Designing a minibinder against a bacterial RNA-binding protein

The surface covered by this binder is made mostly of loops, bordered by short pieces of strand and helix, and it mixes aromatic, sulfur-containing and charged side chains. It belongs to a bacterial RNA-binding protein, of which the sequence here may be a single domain. The binder is a helical protein of 89 residues that meets it through helices 2 and 3. All structures and binding effects described here come from computation, not experiment.

Target sequence: MAQTEHNDVILESTITCPHCGHQQLERMPVNACVHFYDCVGCGQMLRPRPGDCCVFCSYGSVKCPSCQ

Starting binder: SAFRRIVDILARALKDPRAEEIAEEVAREVEETYPPFIESFVNGEPKGDMIVSSAIRQMLQYLYKVPEEDAEEIVEAFKEYFKEKARNS

In silico complex, binder last:
């Protein structure tokens, strides 16, 4: 009974770049899904893997708000 | 057709004469990345609509600098396009 049915959406996710391994903490938008993300470490543009809803679902520690 | 409408909007909005090629690239990217979400996008269901609409807007605005108003019009036309494609496949 300690947990509640009211859950806040988690807005922070750490993206791990599949090309260079750089890890970057990011704040995810609540009303949009991110299709393009430029890696801070190597500059390569990331796109979601086929079947994922956004770059955070593909490479992040936490799924985007739409998929939570 | 919905595809012709997409091409017409792009041709008016862009300096680039490749409006048809751009429309095809956007359609292909959606089909390659978001297959599980296309039906819900077409039907206007909240999750699929947000996912695919956001992706199309980003492709149009980030890659091609389509004005937001035109991008919104194109997103709606893409719902019709994928609906037509599913019926004609």
């Amino acid at each position: 009974m300690a947990q509640t049915e009211h859950n806040d959406v988690i807005l922070e996710s750490t993206i791990t770049c599949p090309h260079c391994g750089h890890q970057q903490l990011e704040r995810m938008p609540v009303n949009a899904c991110v299709h393009f993300y430029d890696c801070v470490g190597c500059g390569q543009m990331l796109r979601p893997r086929p079947g994922d809803c956004c770059v955070f679902c593909s490479y992040g520690s936490v799924k985007c708000p739409s998929c939570q | 057709s919905a595809f012709r409408r997409i091409v017409d909007i792009l041709a008016r909005a862009l300096k680039d004469p490749r409006a048809e090629e751009i429309a095809e690239e956007v359609a292909r990217e959606v089909e390659e990345t978001y297959p599980p979400f296309i039906e819900s996008f077409v039907n206007g269901e909240p999750k699929g609509d947000m996912i695919v609409s956001s992706a199309i807007r980003q492709m149009l605005q980030y890659l091609y600098k389509v004005p937001e108003e035109d991008a919104e019009e194109i997103v709606e036309a893409f719902k019709e396009y994928f609906k037509e494609k599913a019926r004609n496949s």

Each candidate is made from, and compared with, the parent sequence, meaning the best design so far. Substitutions are always in the binder, and target residues are labelled as such.

The first candidate, T33I with M59I and A71V, is a better predicted binder. In helix 2, position 33 keeps its backbone hydrogen bond with target G51 and its contact with target P48, but now leans on target R47 instead of H35. Isoleucine may suit the nonpolar parts of proline and arginine better than threonine does. In helix 3, I59 touches target H35 and F36 as methionine did, while position 71 lies outside the interface. The credit cannot be divided, and all three are carried forward.

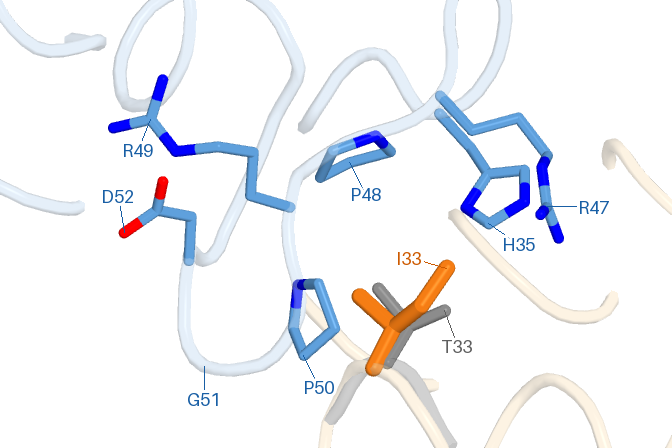
T33I near target R47, P48 and G51, with the old side chain gray, the new one orange and target residues blue. Throughout, dashed lines are the polar contacts of just the one model drawn; the description keeps to bonds found in a majority of the models.

Y62R, in helix 3, is a predicted gain. Tyrosine lay against target F36 and M45 and hydrogen-bonded to target D38. Arginine still rests on target F36 and forms a salt bridge with target D38, so pairing opposite charges probably explains the improvement. R62 joins the parent sequence.

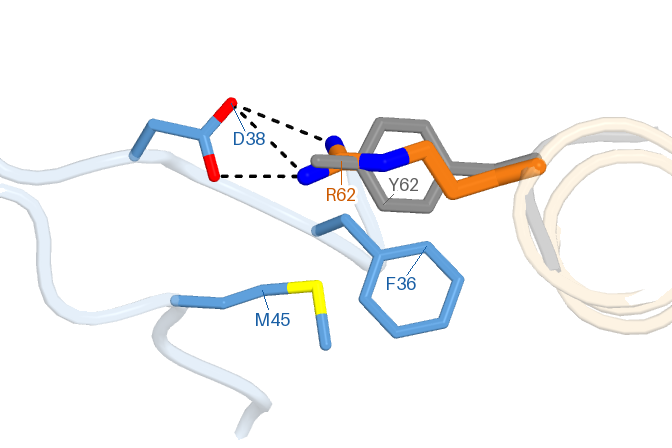
Y62R beside target F36, D38 and M45.

Combining E29P, E32D, I33P and L63M gives a large predicted loss. In the parent sequence, E29 hydrogen-bonds to target H35, both E29 and E32 pair with target R47, and L63 touches target F36. The candidate cannot be placed reliably on the target. Proline lacks the backbone amide hydrogen a helix needs, so a distorted helix 2 is a plausible cause.

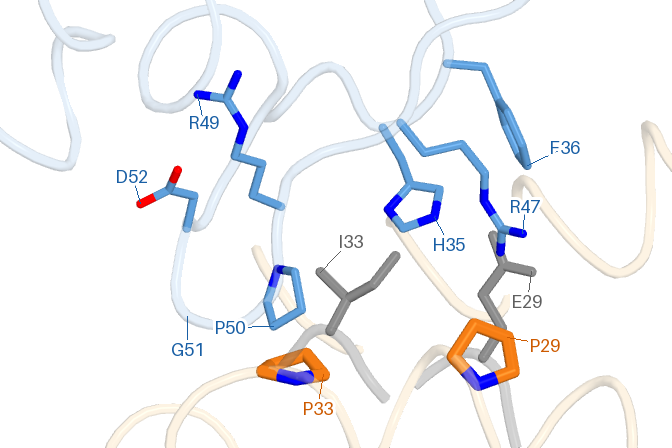
I33P and E29P near target H35, R47 and G51.

Q58R underperforms in silico. From helix 3, glutamine hydrogen-bonds to the backbone of target C33 and H35. Arginine keeps the bond to target C33 but loses the one to H35, along with contact with target F36. Extra packing elsewhere does not compensate. An amide can both donate and accept hydrogen bonds, which may fit this backbone better than arginine, a donor only.

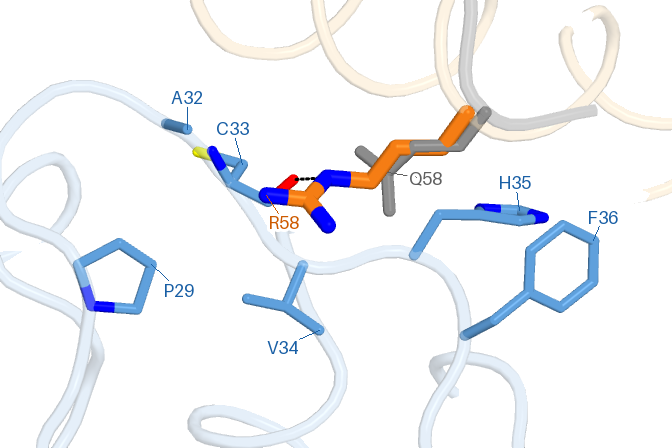
Q58R alongside target C33, V34, H35 and F36.

With Y34Q and E39R, the design is a much poorer predicted binder. In helix 2, Y34 hydrogen-bonds to target H35 and lies against target H35 and C53, whereas glutamine only grazes target G51. Binder I33 and P36 also lose their hold on that loop. Position 39 has no lasting contact in either form, so suspicion falls on the missing ring.

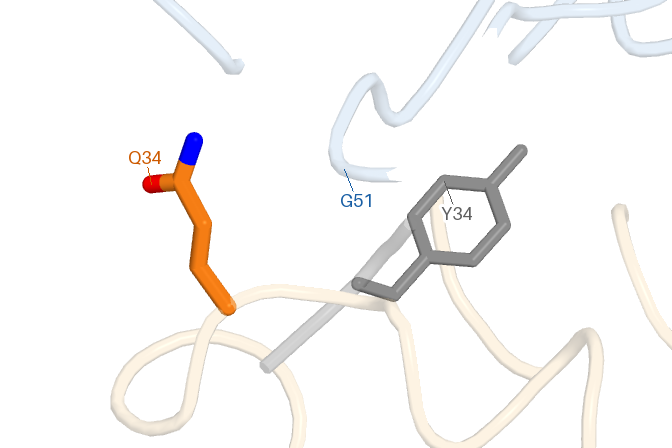
Y34Q near target G51, with the old binder laid onto the new pose.

The pair M50L and A86L is predicted to be helpful. In helix 3, leucine touches target N31 and C33 just as methionine did, and nearby binder S54 regains contact with target C33. Position 86, in helix 4, is off the interface. The less flexible leucine may settle this edge, although its effect is not isolated. Both substitutions are kept.

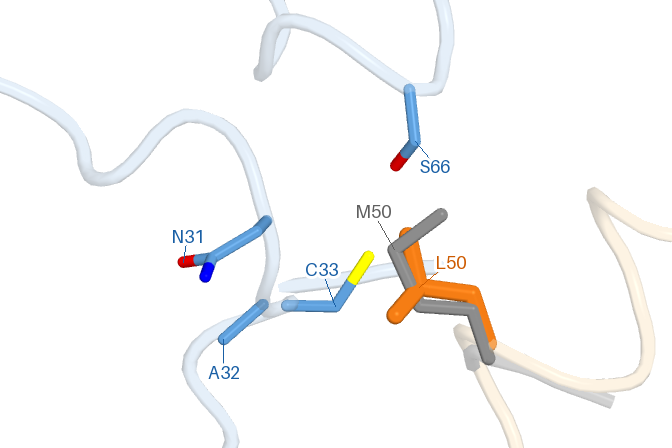
M50L near target N31, A32, C33 and S66.

A candidate carrying A2S, E25N, E39R and K83R outperforms the parent sequence in silico. These positions, spread over helices 1, 2 and 4, make no persistent target contact before or after, so contacts do not explain the gain. All four are carried forward. The presence of E39R here also points to Y34Q as the cause of their earlier joint loss.

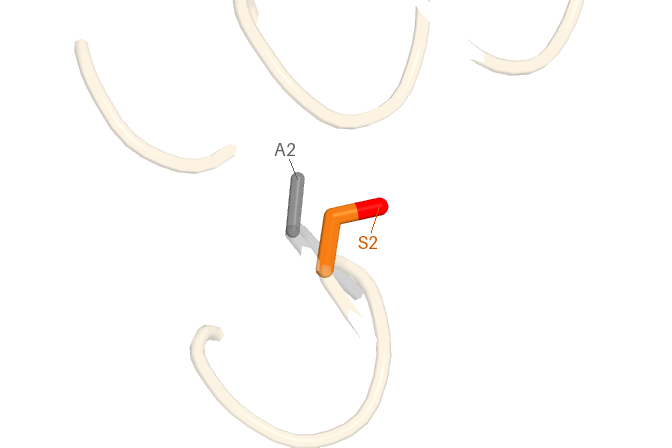
A2S, with no target residue close enough to draw.

Together, E29I, E32M, Y34S and L63M are predicted to be very harmful. No dependable bound arrangement emerges. Isoleucine cannot reproduce the salt bridge from E29 to target R47 or its hydrogen bond to target H35, and serine is far smaller than Y34. Removing both polar partners of that histidine may be the problem.

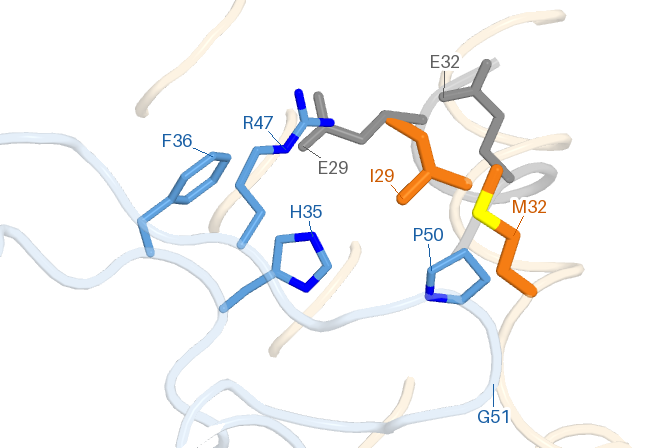
E29I and E32M near target H35, R47 and P50.

The set E29Y, I33F, I51A and I59L brings a large predicted loss. Y29 hydrogen-bonds to target H35 and R47 but offers no salt bridge, and F33 rests on target P50 instead of P48. In helix 3, A51 scarcely reaches target C33 and C53, which isoleucine covered, and L59 loses target H35. New hydrogen bonds appear elsewhere, but the lost packing and charge pairing seem to outweigh them.

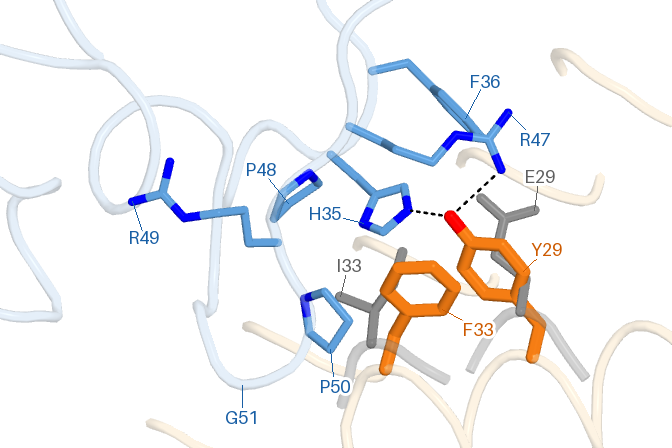
I33F and E29Y among target H35, R47, P48 and P50.

V7I, Y34Q and S40G make a poorer predicted binder. This time glutamine keeps the hydrogen bond to target H35, yet the ring's packing against target H35 and C53 is gone, and binder F37 parts from target D52. As positions 7 and 40 are off the interface, this suggests that the hydrogen bond alone cannot replace tyrosine.

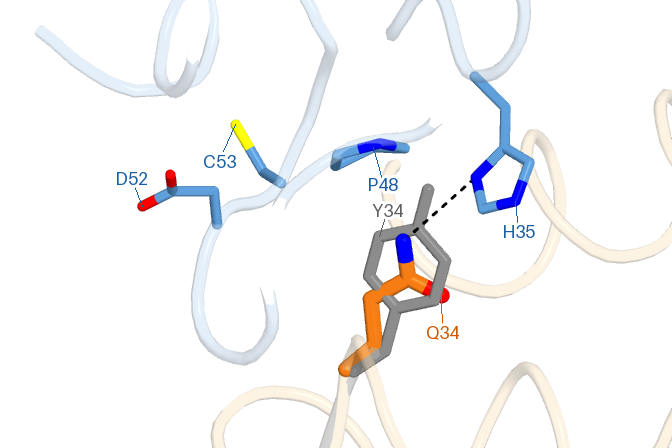
Y34Q with target H35, P48, D52 and C53.

The candidate with A11G, Y34H, R62K and V75I underperforms badly in silico. Histidine preserves the contacts of tyrosine and adds a hydrogen bond to the backbone of target D52, while lysine preserves the salt bridge to target D38. Binder F37 loses target D52, but the contacts hardly explain so large a drop. Positions 11 and 75 do not engage the target, though glycine might weaken helix 1.

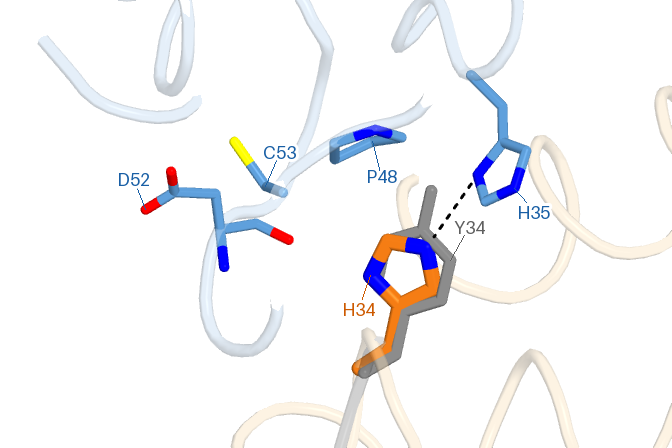
Y34H with target H35, P48, D52 and C53.

Introducing D8N, K15R and Y34Q is predicted to be strongly harmful. Glutamine leaves target H35 and C53 for target G51, and the neighbouring contacts rearrange: binder E32 takes over the backbone bond to target G51, while I33 and P36 disengage from that loop. Positions 8 and 15 have no stable target contact, making position 34 the likelier cause.

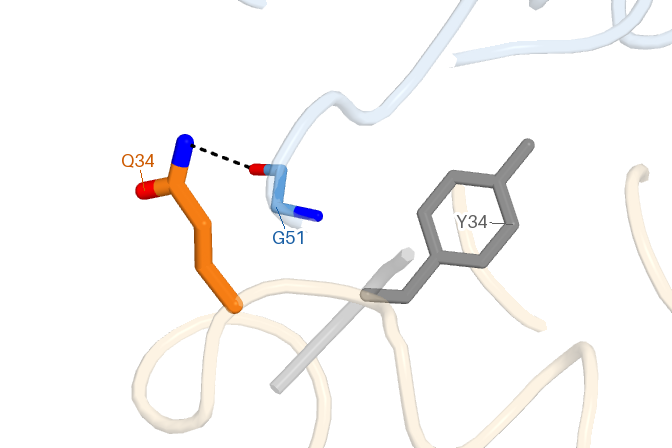
Y34Q and target G51, with the old binder superimposed on the new pose.

F3M, K65G and E69K are predicted to be harmless, with about the same result as the parent sequence. They sit away from the target in helix 1, a loop and helix 4. Binder Q58 loses contact with target V34 at no evident cost, and the parent sequence is retained.

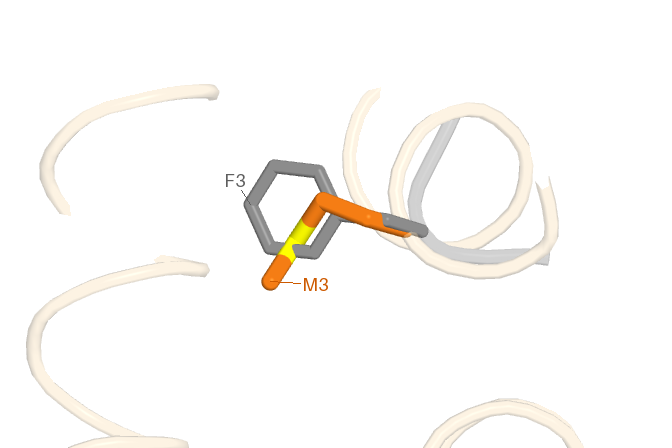
F3M, with no target residue within drawing distance.

L50G, I51F, A55I and I59M yield a far poorer predicted binder. All lie on the binding face of helix 3, where the original residues cover target N31, C33, C53, H35 and F36. The candidate has no trustworthy placement, so its contacts are unknown. Glycine may loosen the helix, and bulkier residues at 51 and 55 may crowd the target.

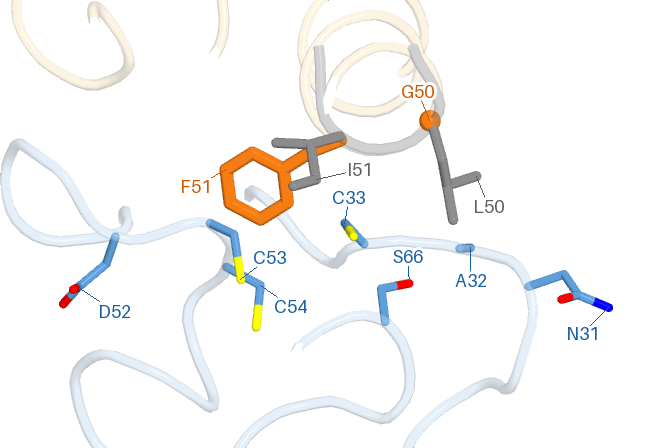
I51F and L50G near target N31, C33 and C53, with the candidate laid onto the earlier design's pose.

Pairing A11G with Y34Q produces a large predicted loss. Glutamine bonds to the backbone of target D52 instead of engaging target H35 and C53, and binder E29 no longer packs against target R47. Glycine in helix 1 may add a folding cost, but the two effects are not separated.

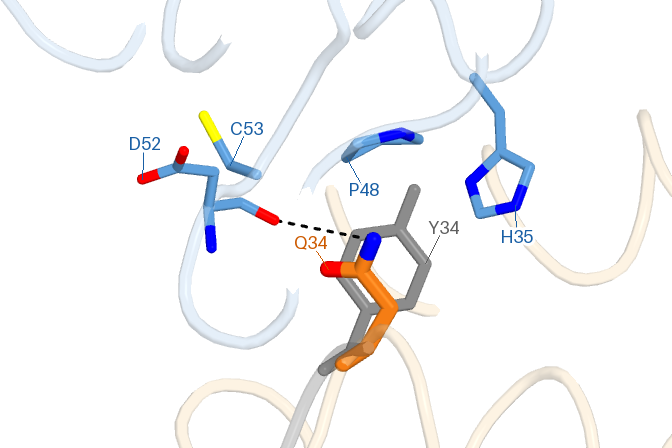
Y34Q near target H35, D52 and C53.

D16S, S40G and E69K are neutral in silico. Located in a loop, helix 2 and helix 4, they form no regular contact with the target in either version, and they are not adopted.

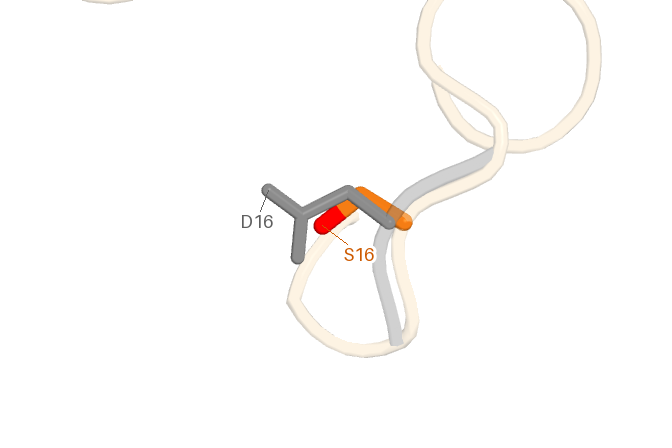
D16S, with no target residue near enough to show.

The best design therefore carries A2S, E25N, T33I, E39R, M50L, M59I, Y62R, A71V, K83R and A86L. It is a far better predicted binder than the start, and its interface is modelled with confidence.

Final binder: SSFRRIVDILARALKDPRAEEIAENVAREVEEIYPPFIRSFVNGEPKGDLIVSSAIRQILQRLYKVPEEDVEEIVEAFKEYFREKLRNS

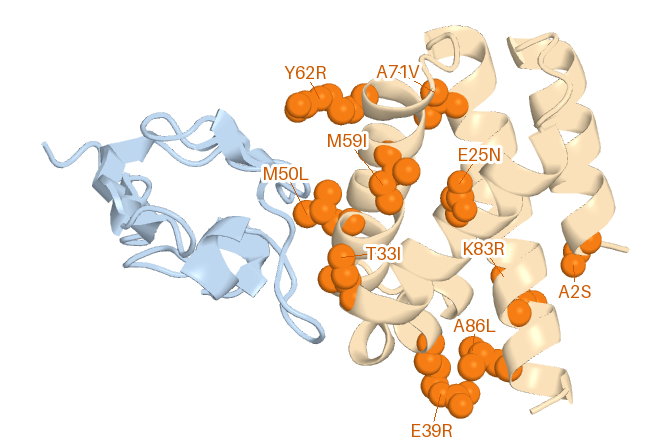
The whole final complex, with the target pale blue, the binder pale orange and side chains that differ from the start as orange spheres.

The predictions favor a binder that surrounds target H35 and holds the loops beside it. On helix 2, that means glutamate at 29 for target H35 and R47, isoleucine at 33 against target P48 with its backbone bonded to target G51, and tyrosine at 34 for both packing and hydrogen bonding. Every candidate replacing Y34 is a predicted loss, although none changes it alone.

On helix 3, they favor aliphatic residues at 50, 51 and 59, a small residue at 55, glutamine at 58 for the target backbone, and arginine at 62 for target D38. Only the preferences at 58 and 62 rest on single substitutions. The changes to avoid, as modelled, are arginine at 58 and combinations that put proline at 29 or 33, remove the charge at 29 or the tyrosine at 34, or sharply alter side-chain size at 50, 51 and 55.